User: The target is a helix-turn-helix domain-containing protein from Alteromonas: MKNEHQKNSLESTYVDLINSKQLSQSELRLYIIIYSSSQEAFANGQLYSPSQEALGHILGCSQPQISRGLKKLSELGLIDYKDYRHNGAKLCIPVKPESAAKILSLH

The starting antibody Fv, with each chain numbered sequentially: VH: EVQLVESGGGLVQPGGSLRLSCAASGFTFSNYNMHWVRQAPGKGLEWVASISPKFGLTYYADSVKGRFTISADTSKNTAYLQMNSLRAEDTAVYYCARGSTPNSPIPRTSFDYWGQGTLVTVSS VL: DIQMTQSPSSLSASVGDRVTITCRASQSIFGFLAWYQQKPGKAPKLLIYSASNLESGVPSRFSGSRSGTDFTLTISSLQPEDFATYYCQQYLSETLTFGQGTKVEIK

This is the structural model for those sequences.
Amino acid sequence: MKNEHQKNSLESTYVDLINSKQLSQSELRLYIIIYSSSQEAFANGQLYSPSQEALGHILGCSQPQISRGLKKLSELGLIDYKDYRHNGAKLCIPVKPESAAKILSLH
Amino acid sequence: EVQLVESGGGLVQPGGSLRLSCAASGFTFSNYNMHWVRQAPGKGLEWVASISPKFGLTYYADSVKGRFTISADTSKNTAYLQMNSLRAEDTAVYYCARGSTPNSPIPRTSFDYWGQGTLVTVSS
Amino acid sequence: DIQMTQSPSSLSASVGDRVTITCRASQSIFGFLAWYQQKPGKAPKLLIYSASNLESGVPSRFSGSRSGTDFTLTISSLQPEDFATYYCQQYLSETLTFGQGTKVEIK
């Protein structure tokens, strides 16, 4: 019961993200890739610091498209995208999907 | 200069309610996360709640979740802590603090400015 | 939650002594650690952020260092005004936690 409740809550959260009118399909995909990659990096004892070129390869998008998407996600507050002295690369720390859904529901 | 001034502390019975205020000045209020940190008499510091006014996100310690509500009024440069269903273990000096990192949706921050605190006593 | 364990709980030292206080995180917090000084009846004061960066206006006798999940606050030459309780704080996660404090008494 607890596992099914937790699973249903997570599914509801992703449905809310998919239905948001504030993100394009590509911007939503960018957020999801950032979140999942960040969780994997953190599980391996690392902070996520992607190059925009690498994200473009993953998503099949040009680097300017990625740059615009990262800017929009950051301005909305779905990611915290700052230079934390990680060898000149910006750290990309996403908010949790539940917080992302909450932010998107307010606008 | 940055200033934070808490008010609203006092004596309240268990199960009661109290609202704390934190009046802020000397900085662009909406760009900074605001936090409440408490300290029971003779004890250490305990983070209570945080708000990101810019992004509309709130965060709570498990010990207060469901009972306390943090909010902010950016037109008044004031953060609030509504405390309901108060318990004896909520007795503490309550500090408000400013997060040092502006424009962050996450309370990932040190606290660079603190108020002087306001005492809340929960007793019969 | 990320637990922060400080040691020692208290210490006594003479003016001029080198004092070390340690803080251990229950998991990696990278460099997301701050140190605070609190004098009786006063609010805490930020000393160090990002594990080793001295806050503006803090005397240079204070320093911070990190080795893995172990963090150290050092006072190179203890002064009478350094009588206080010191706290570490992690700020990696969305639930912020403090160490239990270290009381420094001047002999």
């Amino acid at each position: 019961m607890k596992n099914e409740h937790q699973k249903n809550s997570l599914e509801s959260t992703y449905v809310d993200l998919i239905n948001s009118k504030q993100l394009s399909q590509s911007e939503l995909r960018l957020y999801i890739i950032i979140y999942s990659s960040s969780q994997e990096a953190f599980a391996n004892g690392q902070l996520y610091s992607p190059s925009q070129e690498a994200l473009g390869h993953i998503l099949g998008c040009s680097q300017p498209q990625i740059s615009r998407g990262l800017k929009k996600l950051s301005e909305l507050g779905l990611i915290d995208y700052k230079d934390y002295r990680h060898n000149g690369a910006k750290l990309c720390i996403p908010v949790k999907p539940e917080s992302a859904a909450k932010i998107l529901s307010l606008h | 200069e940055v200033q934070l001034v808490e008010s609203g502390g006092g004596l309240v019975q268990p199960g009661g309610s109290l609202r704390l205020s934190c009046a802020a000045s000397g900085f662009t209020f909406s760009n900074y996360n605001m936090h409440w940190v408490r300290q029971a008499p003779g004890k250490g510091l305990e983070w209570v709640a945080s708000i990101s006014p810019k992004f509309g996100l709130t965060y709570y310690a498990d010990s207060v979740k469901g009972r306390f509500t943090i909010s902010a009024d950016t037109s008044k440069n004031t953060a609030y802590l509504q405390m309901n269903s108060l318990r004896a273990e909520d007795t503490a000096v309550y500090y408000c603090a400013r997060g040092s990192t502006p424009n962050s949706p996450i309370p990932r921050t040190s606290f660079d400015y603190w108020g002087q605190g306001t005492l809340v006593t929960v007793s019969s | 939650d990320i637990q922060m364990t400080q040691s020692p709980s208290s210490l006594s030292a003479s003016v001029g002594d080198r004092v070390t206080i340690t803080c251990r995180a229950s998991q990696s917090i990278f460099g997301f650690l701050a140190w605070y000084q609190q004098k009786p009846g006063k609010a805490p004061k930020l000393l160090i952020y990002s594990a080793s960066n001295l806050e503006s206006g803090v005397p240079s006798r204070f320093s911070g260092s990190r080795s893995g999940t172990d963090f150290t606050l050092t006072i190179s030459s203890l002064q009478p005004e350094d009588f206080a309780t010191y706290y570490c704080q992690q700020y990696l996660s969305e639930t912020l936690t403090f160490g239990q404090g270290t009381k420094v008494e001047i002999k």

Expert: All structures and outcomes here, whether gains, losses or ties, are computed rather than measured.

User: What do VH p.Gly56Leu and p.Ser104Ala do with VL p.Phe30Tyr?

Expert: Gly56 grazes target Lys102 and Leu106, Ser104 hydrogen-bonds to target Asp80, and Phe30 rests on target Gly45, Gln46 and Leu47. The predicted effect is negative. Leu56 and Tyr30 each add a hydrogen bond, but Ala104 loses the one to Asp80, which may outweigh them.

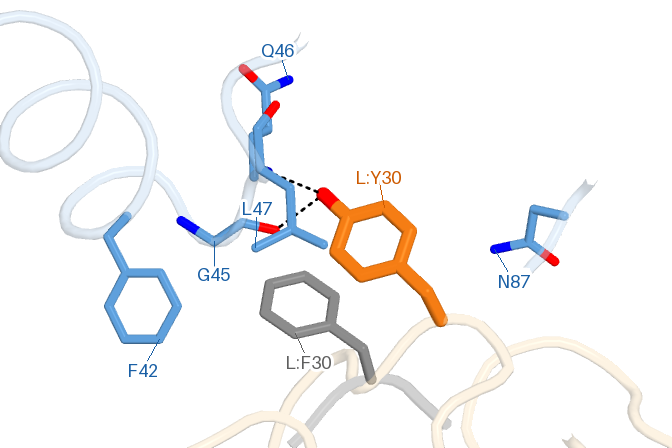
VL p.Phe30Tyr beside target Gln46 and Leu47, with the old side chain gray, the new orange and the target blue. Only one of the repeated predictions is pictured each time, with dashes for its possible hydrogen bonds; the text follows the consensus of the predictions, so the two can differ.

User: And VH p.Pro105Val with VL p.Phe30Met and p.Asn53Ile?

Expert: Pro105 sits against target Gly77, Asp80 and Val95, Phe30 covers the target's Gly45–Leu47 loop, and Asn53 has no stable contact. The mutant comes out far behind in the prediction. It cannot be placed reliably, leaving the cause open.

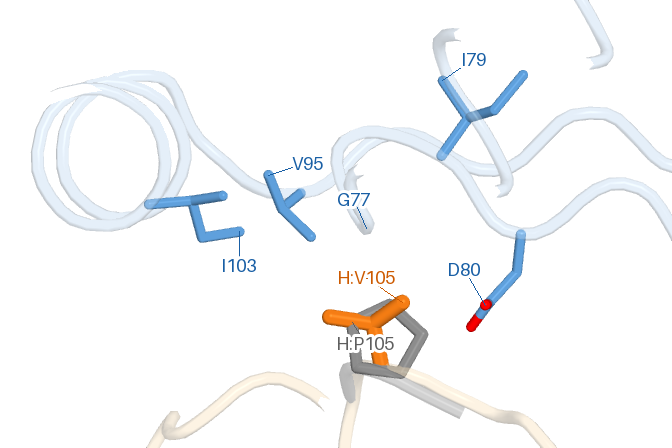
VH p.Pro105Val near target Gly77, Asp80 and Val95.

User: What about VH p.Ser104Phe alone?

Expert: This removes the serine bonded to target Asp80, and the predicted loss is large. No dependable complex emerges; a bulky ring probably suits this polar spot poorly.

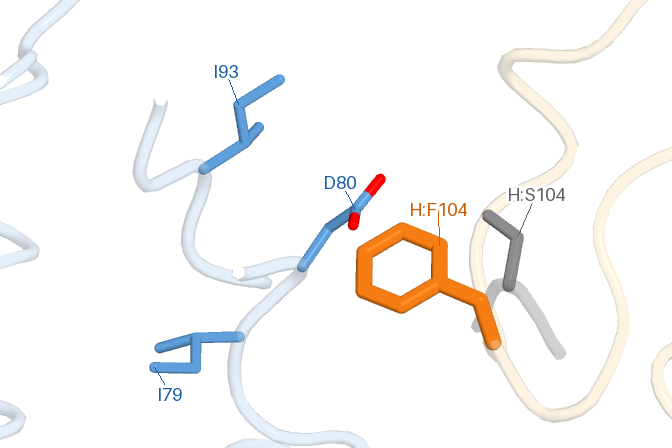
VH p.Ser104Phe near target Ile79, Asp80 and Ile93.

User: VH p.Ile106Ser and p.Arg108Ile, plus VL p.Phe30Tyr?

Expert: Ile106 touches target Ile93 and Val95, Arg108 also meets Ile93, and Phe30 lies on its target loop. The modelled interface deteriorates sharply. The new arrangement is uncertain, though uncovering the hydrophobic Ile93 could contribute.

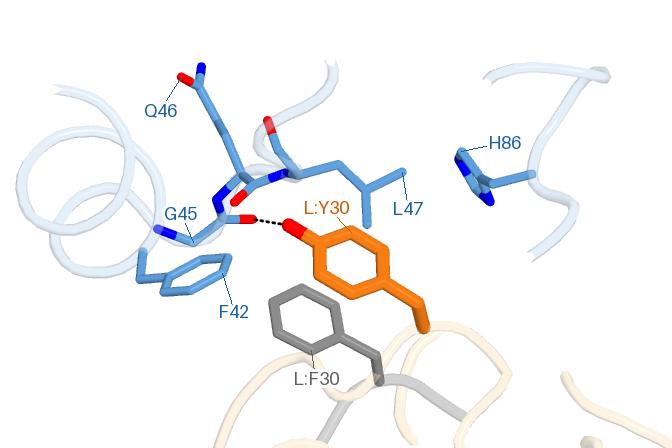
VL p.Phe30Tyr beside target Gly45, Gln46 and Leu47.

User: How does VH p.Pro102Ser fare?

Expert: Pro102 only brushes target Lys82. The predicted effect is about neutral, so the starting design remains the reference. Ser102 makes a backbone hydrogen bond to Lys82, apparently worth little overall.

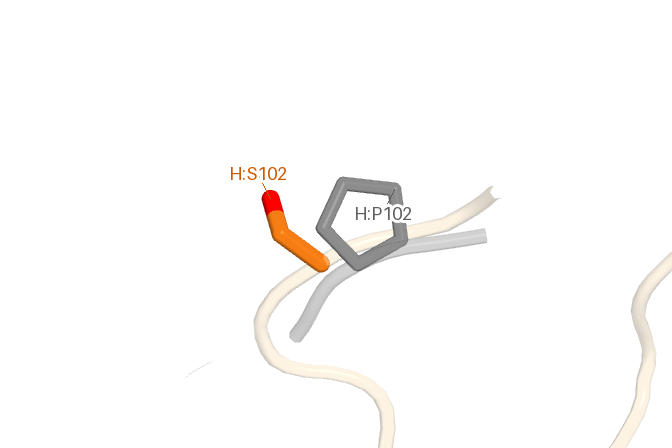
VH p.Pro102Ser, with no target residue near enough to draw.

User: And VH p.Leu57Phe, p.Thr58Phe and p.Asn103Ser?

Expert: Leu57 leans on Ser99 and Ile103 in a target helix, while Thr58 and Asn103 skim target Lys102 and Lys82, respectively. The combination is predicted to impair binding severely. Its contacts are unresolved, but two added rings might crowd the helix.

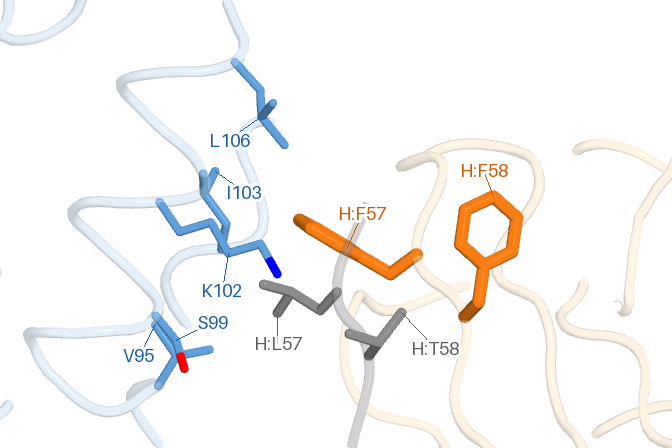
VH p.Leu57Phe and p.Thr58Phe near target Ser99, Lys102 and Ile103.

User: What does VL p.Gln27Arg do?

Expert: Gln27 has no lasting contact with the target. The change brings a predicted gain, and this mutant becomes the reference. Arg27 lies against target Phe42 and hydrogen-bonds to its backbone, while VL Phe32 picks up target Leu91. Arginine's length and hydrogen-bond donors likely let it reach a site glutamine misses.

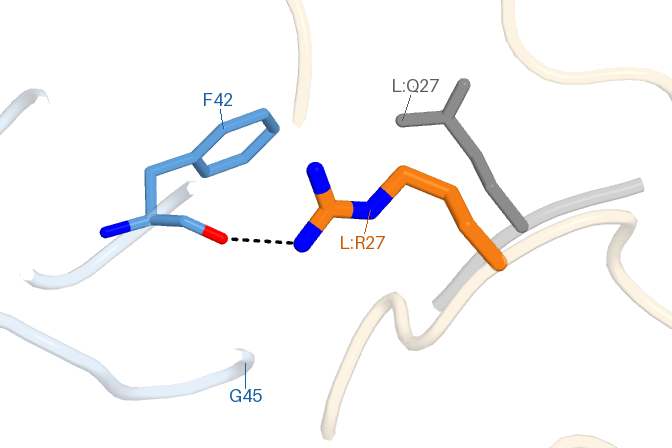
VL p.Gln27Arg beside target Phe42 and Gly45.

User: VH p.Tyr59Asn and p.Pro105Ser, with VL p.Arg27Leu?

Expert: Tyr59 has no steady partner, Pro105 meets target Gly77, Asp80 and Val95, and Arg27 holds target Phe42. The predicted effect is strongly negative. Ser105 keeps only Gly77, adding a bond to its backbone, Leu27 hardly reaches Phe42, and Asn59 stays unengaged. Thinner packing at both sites is a plausible cause.

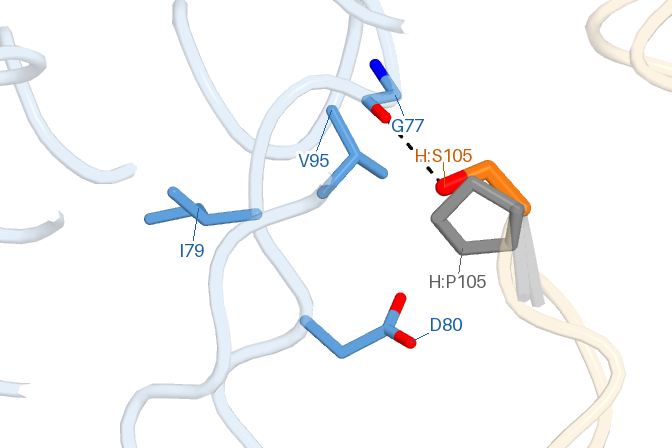
VH p.Pro105Ser near target Gly77, Asp80 and Val95.

User: What about VH p.Gly56Tyr, p.Tyr59Asn and p.Ser104Leu?

Expert: Gly56 grazes target Lys102, Tyr59 lacks stable contact, and Ser104 bonds to target Asp80. A large predicted loss follows, without a trustworthy placement. Bulk at VH 104 is again suspect, though not isolated here.

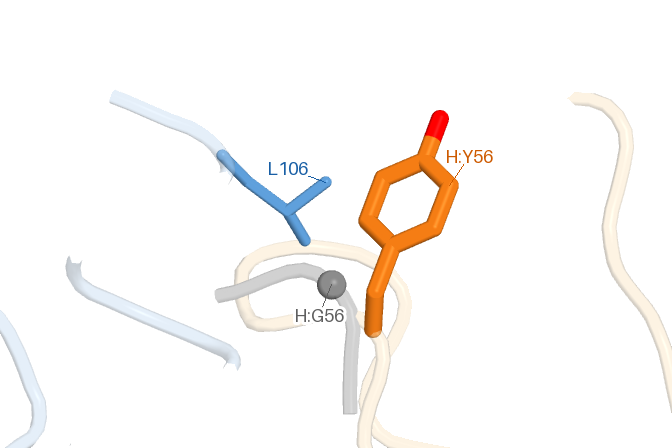
VH p.Gly56Tyr near target Leu106.

User: And VH p.Phe55Ile and p.Leu57Met with VL p.Phe30Arg?

Expert: Phe55 covers target Leu76 and Gly77, Leu57 meets target Ser99 and Ile103, and Phe30 rests on the target's Gly45–Leu47 loop. This mutant falls far behind in the prediction. Its position is unclear; reshaping three hydrophobic contacts together may be too disruptive.

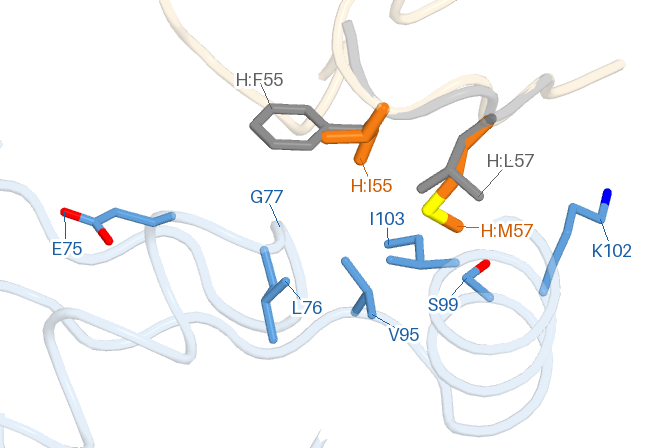
VH p.Phe55Ile and p.Leu57Met, overlaid on the earlier design's pose, near target Leu76, Gly77 and Ile103.

User: VH p.Leu57Gly with p.Ser104Gln?

Expert: Leu57 touches target Ser99 and Ile103, and Ser104 bonds to target Asp80. The modelled interface deteriorates greatly. Gly57 loses the helix, Gln104 makes only glancing contacts, and the antibody shifts, moving VH Phe55 from target Leu76 and Gly77 to Glu75. The old side chains probably helped keep it aligned.

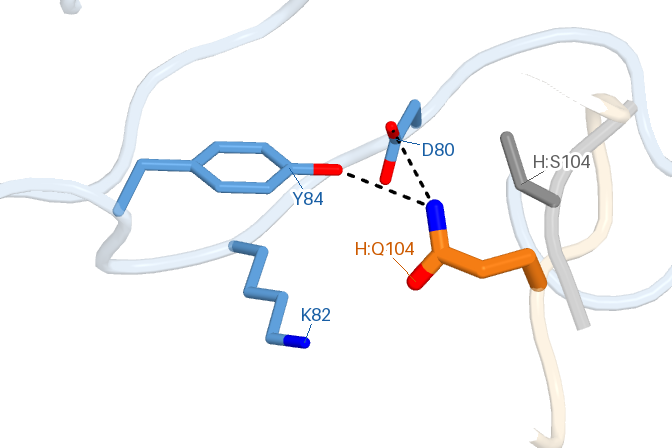
VH p.Ser104Gln near target Asp80, Lys82 and Tyr84.

User: What about VH p.Pro102Tyr with VL p.Gly31Trp and p.Leu92Met?

Expert: Pro102 brushes target Lys82, Gly31 has no regular partner, and Leu92 touches target Phe42. The predicted effect is positive, and all three changes join the reference. Trp31 spreads over target Tyr84, Arg85 and Leu91, Met92 spans target Phe42 and Leu47, and Tyr102 makes a backbone hydrogen bond to Lys82. Burying more surface likely helps, but no single change can be credited.

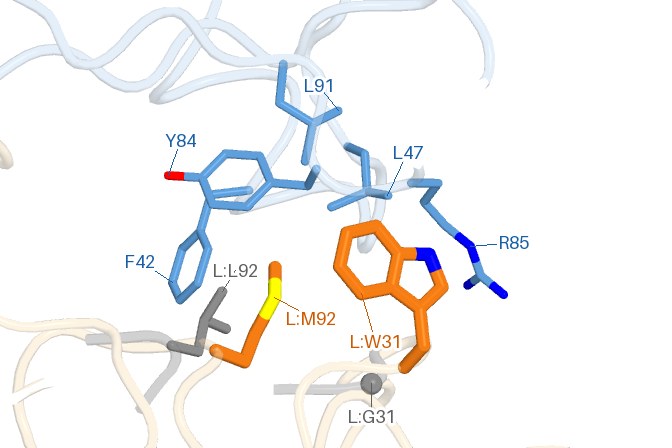
VL p.Leu92Met and p.Gly31Trp among target Phe42, Leu47, Tyr84, Arg85 and Leu91.

User: How does VL p.Phe30Leu fare?

Expert: Phe30 covers target Gly45, Gln46 and Leu47. The prediction is roughly level, and the reference stands. Leu30 keeps the latter two while VL Ser28 takes up Gly45, suggesting the ring is dispensable.

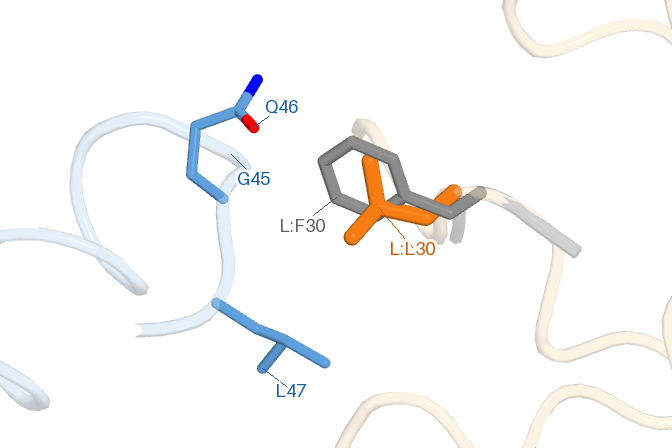
VL p.Phe30Leu beside target Gly45, Gln46 and Leu47.

User: And VH p.Phe55Ser with VL p.Phe30Tyr?

Expert: Phe55 lies on target Leu76 and Gly77, and Phe30 on its usual loop. The pair is predicted to impair binding greatly. Ser55 touches target Ile103 instead, while Tyr30 bonds to the backbone of target Gly45 and Gln46. Losing Phe55's packing may be responsible, although every mutant carrying Tyr30 has also fallen behind.

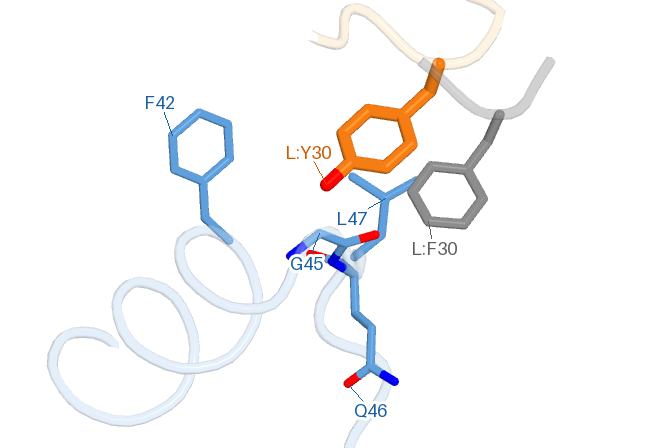
VL p.Phe30Tyr near target Phe42, Gly45, Gln46 and Leu47.

User: VH p.Pro105Asp and p.Ile106Phe, plus VL p.Arg27Ser?

Expert: Pro105 meets target Gly77, Asp80 and Val95, Ile106 now touches target Asp80 and Ile93, and Arg27 holds target Phe42. The predicted loss is large. No reliable structure results, but the new aspartate could repel Asp80.

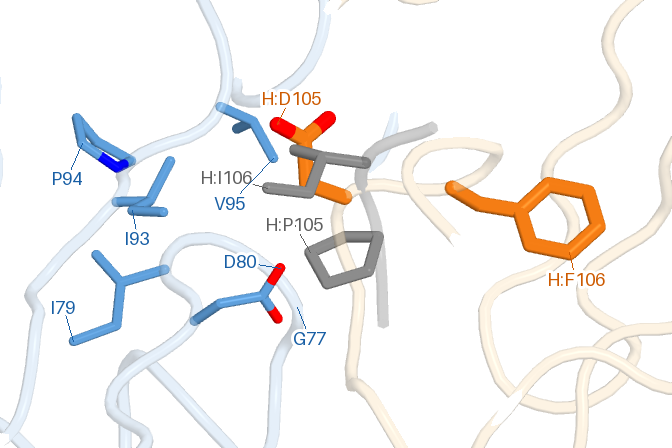
VH p.Pro105Asp and p.Ile106Phe near target Asp80, Ile93 and Val95.

User: What do VH p.Leu57Val and VL p.Glu94Asp do?

Expert: Leu57 touches target Ser99 and Ile103, and Glu94 forms a salt bridge with target Lys96. The mutant comes out ahead in the prediction and becomes the reference. Val57 keeps only Ile103, Asp94 scarcely reaches Lys96, and VH Gly56 loses a backbone bond to target Lys102. Meanwhile VH Pro105 gains target Ile79, and VL Ser93 gains target Phe42. Shorter side chains may allow closer seating elsewhere, but the contacts do not clearly explain the gain.

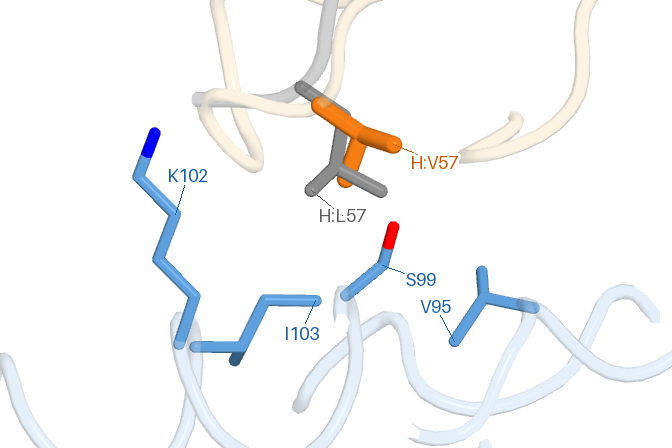
VH p.Leu57Val near target Ser99 and Ile103.

User: And VH p.Ser104Gly with VL p.Arg27Tyr and p.Trp31Phe?

Expert: Ser104 now only skims target Asp80 and Lys82, Arg27 holds target Phe42, and Trp31 lies on target Leu47 and Arg85. The modelled interface deteriorates sharply. Gly104 and Tyr27 make no stable contacts, Phe31 sits on target Tyr84 and Leu91, and VH Pro105 loses target Ile79 and Asp80. A floppier VH loop and the missing arginine may both contribute.

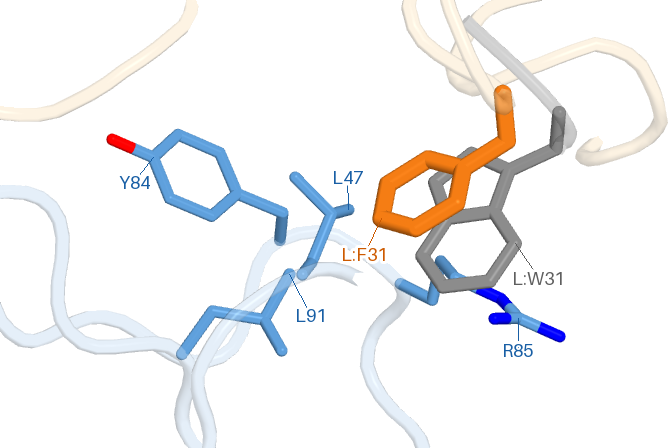
VL p.Trp31Phe among target Leu47, Tyr84, Arg85 and Leu91.

User: Which design is best overall?

Expert: The one combining VH p.Leu57Val and p.Pro102Tyr with VL p.Gln27Arg, p.Gly31Trp, p.Leu92Met and p.Glu94Asp. It comes out far ahead of the start in the prediction, with a confidently modelled interface.

Its sequence: VH: EVQLVESGGGLVQPGGSLRLSCAASGFTFSNYNMHWVRQAPGKGLEWVASISPKFGVTYYADSVKGRFTISADTSKNTAYLQMNSLRAEDTAVYYCARGSTYNSPIPRTSFDYWGQGTLVTVSS VL: DIQMTQSPSSLSASVGDRVTITCRASRSIFWFLAWYQQKPGKAPKLLIYSASNLESGVPSRFSGSRSGTDFTLTISSLQPEDFATYYCQQYMSDTLTFGQGTKVEIK

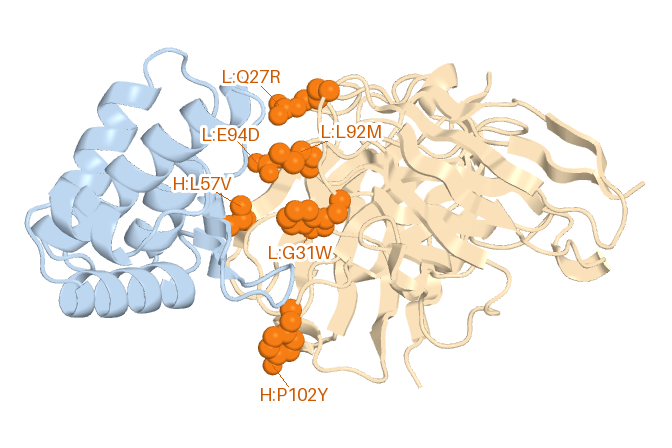
The whole final complex, with the target pale blue, the antibody pale orange and the changed side chains as orange spheres.

User: What does this target want from a binder?

Expert: The predictions favor largely hydrophobic packing from both chains. In VH, that means Phe55 on target Leu76 and Gly77, a compact aliphatic residue at 57 against target Ile103, and Pro105, Ile106 and Arg108 across the target strands bearing Asp80 and Ile93. Small, polar serine is preferred at VH 104.

In VL, they favor arginine at 27 reaching target Phe42, the only gain traced to a single change, and phenylalanine or leucine at 30. Large side chains, Trp31, Phe32 and Met92, cover the target surface around Phe42, Leu47, Tyr84 and Leu91. The salt bridge to target Lys96 appears dispensable.

They argue against bulk at VH 104 and, less certainly because the changes came in groups, against replacing VH Phe55, Pro105 or Ile106, or trading packing for extra hydrogen bonds.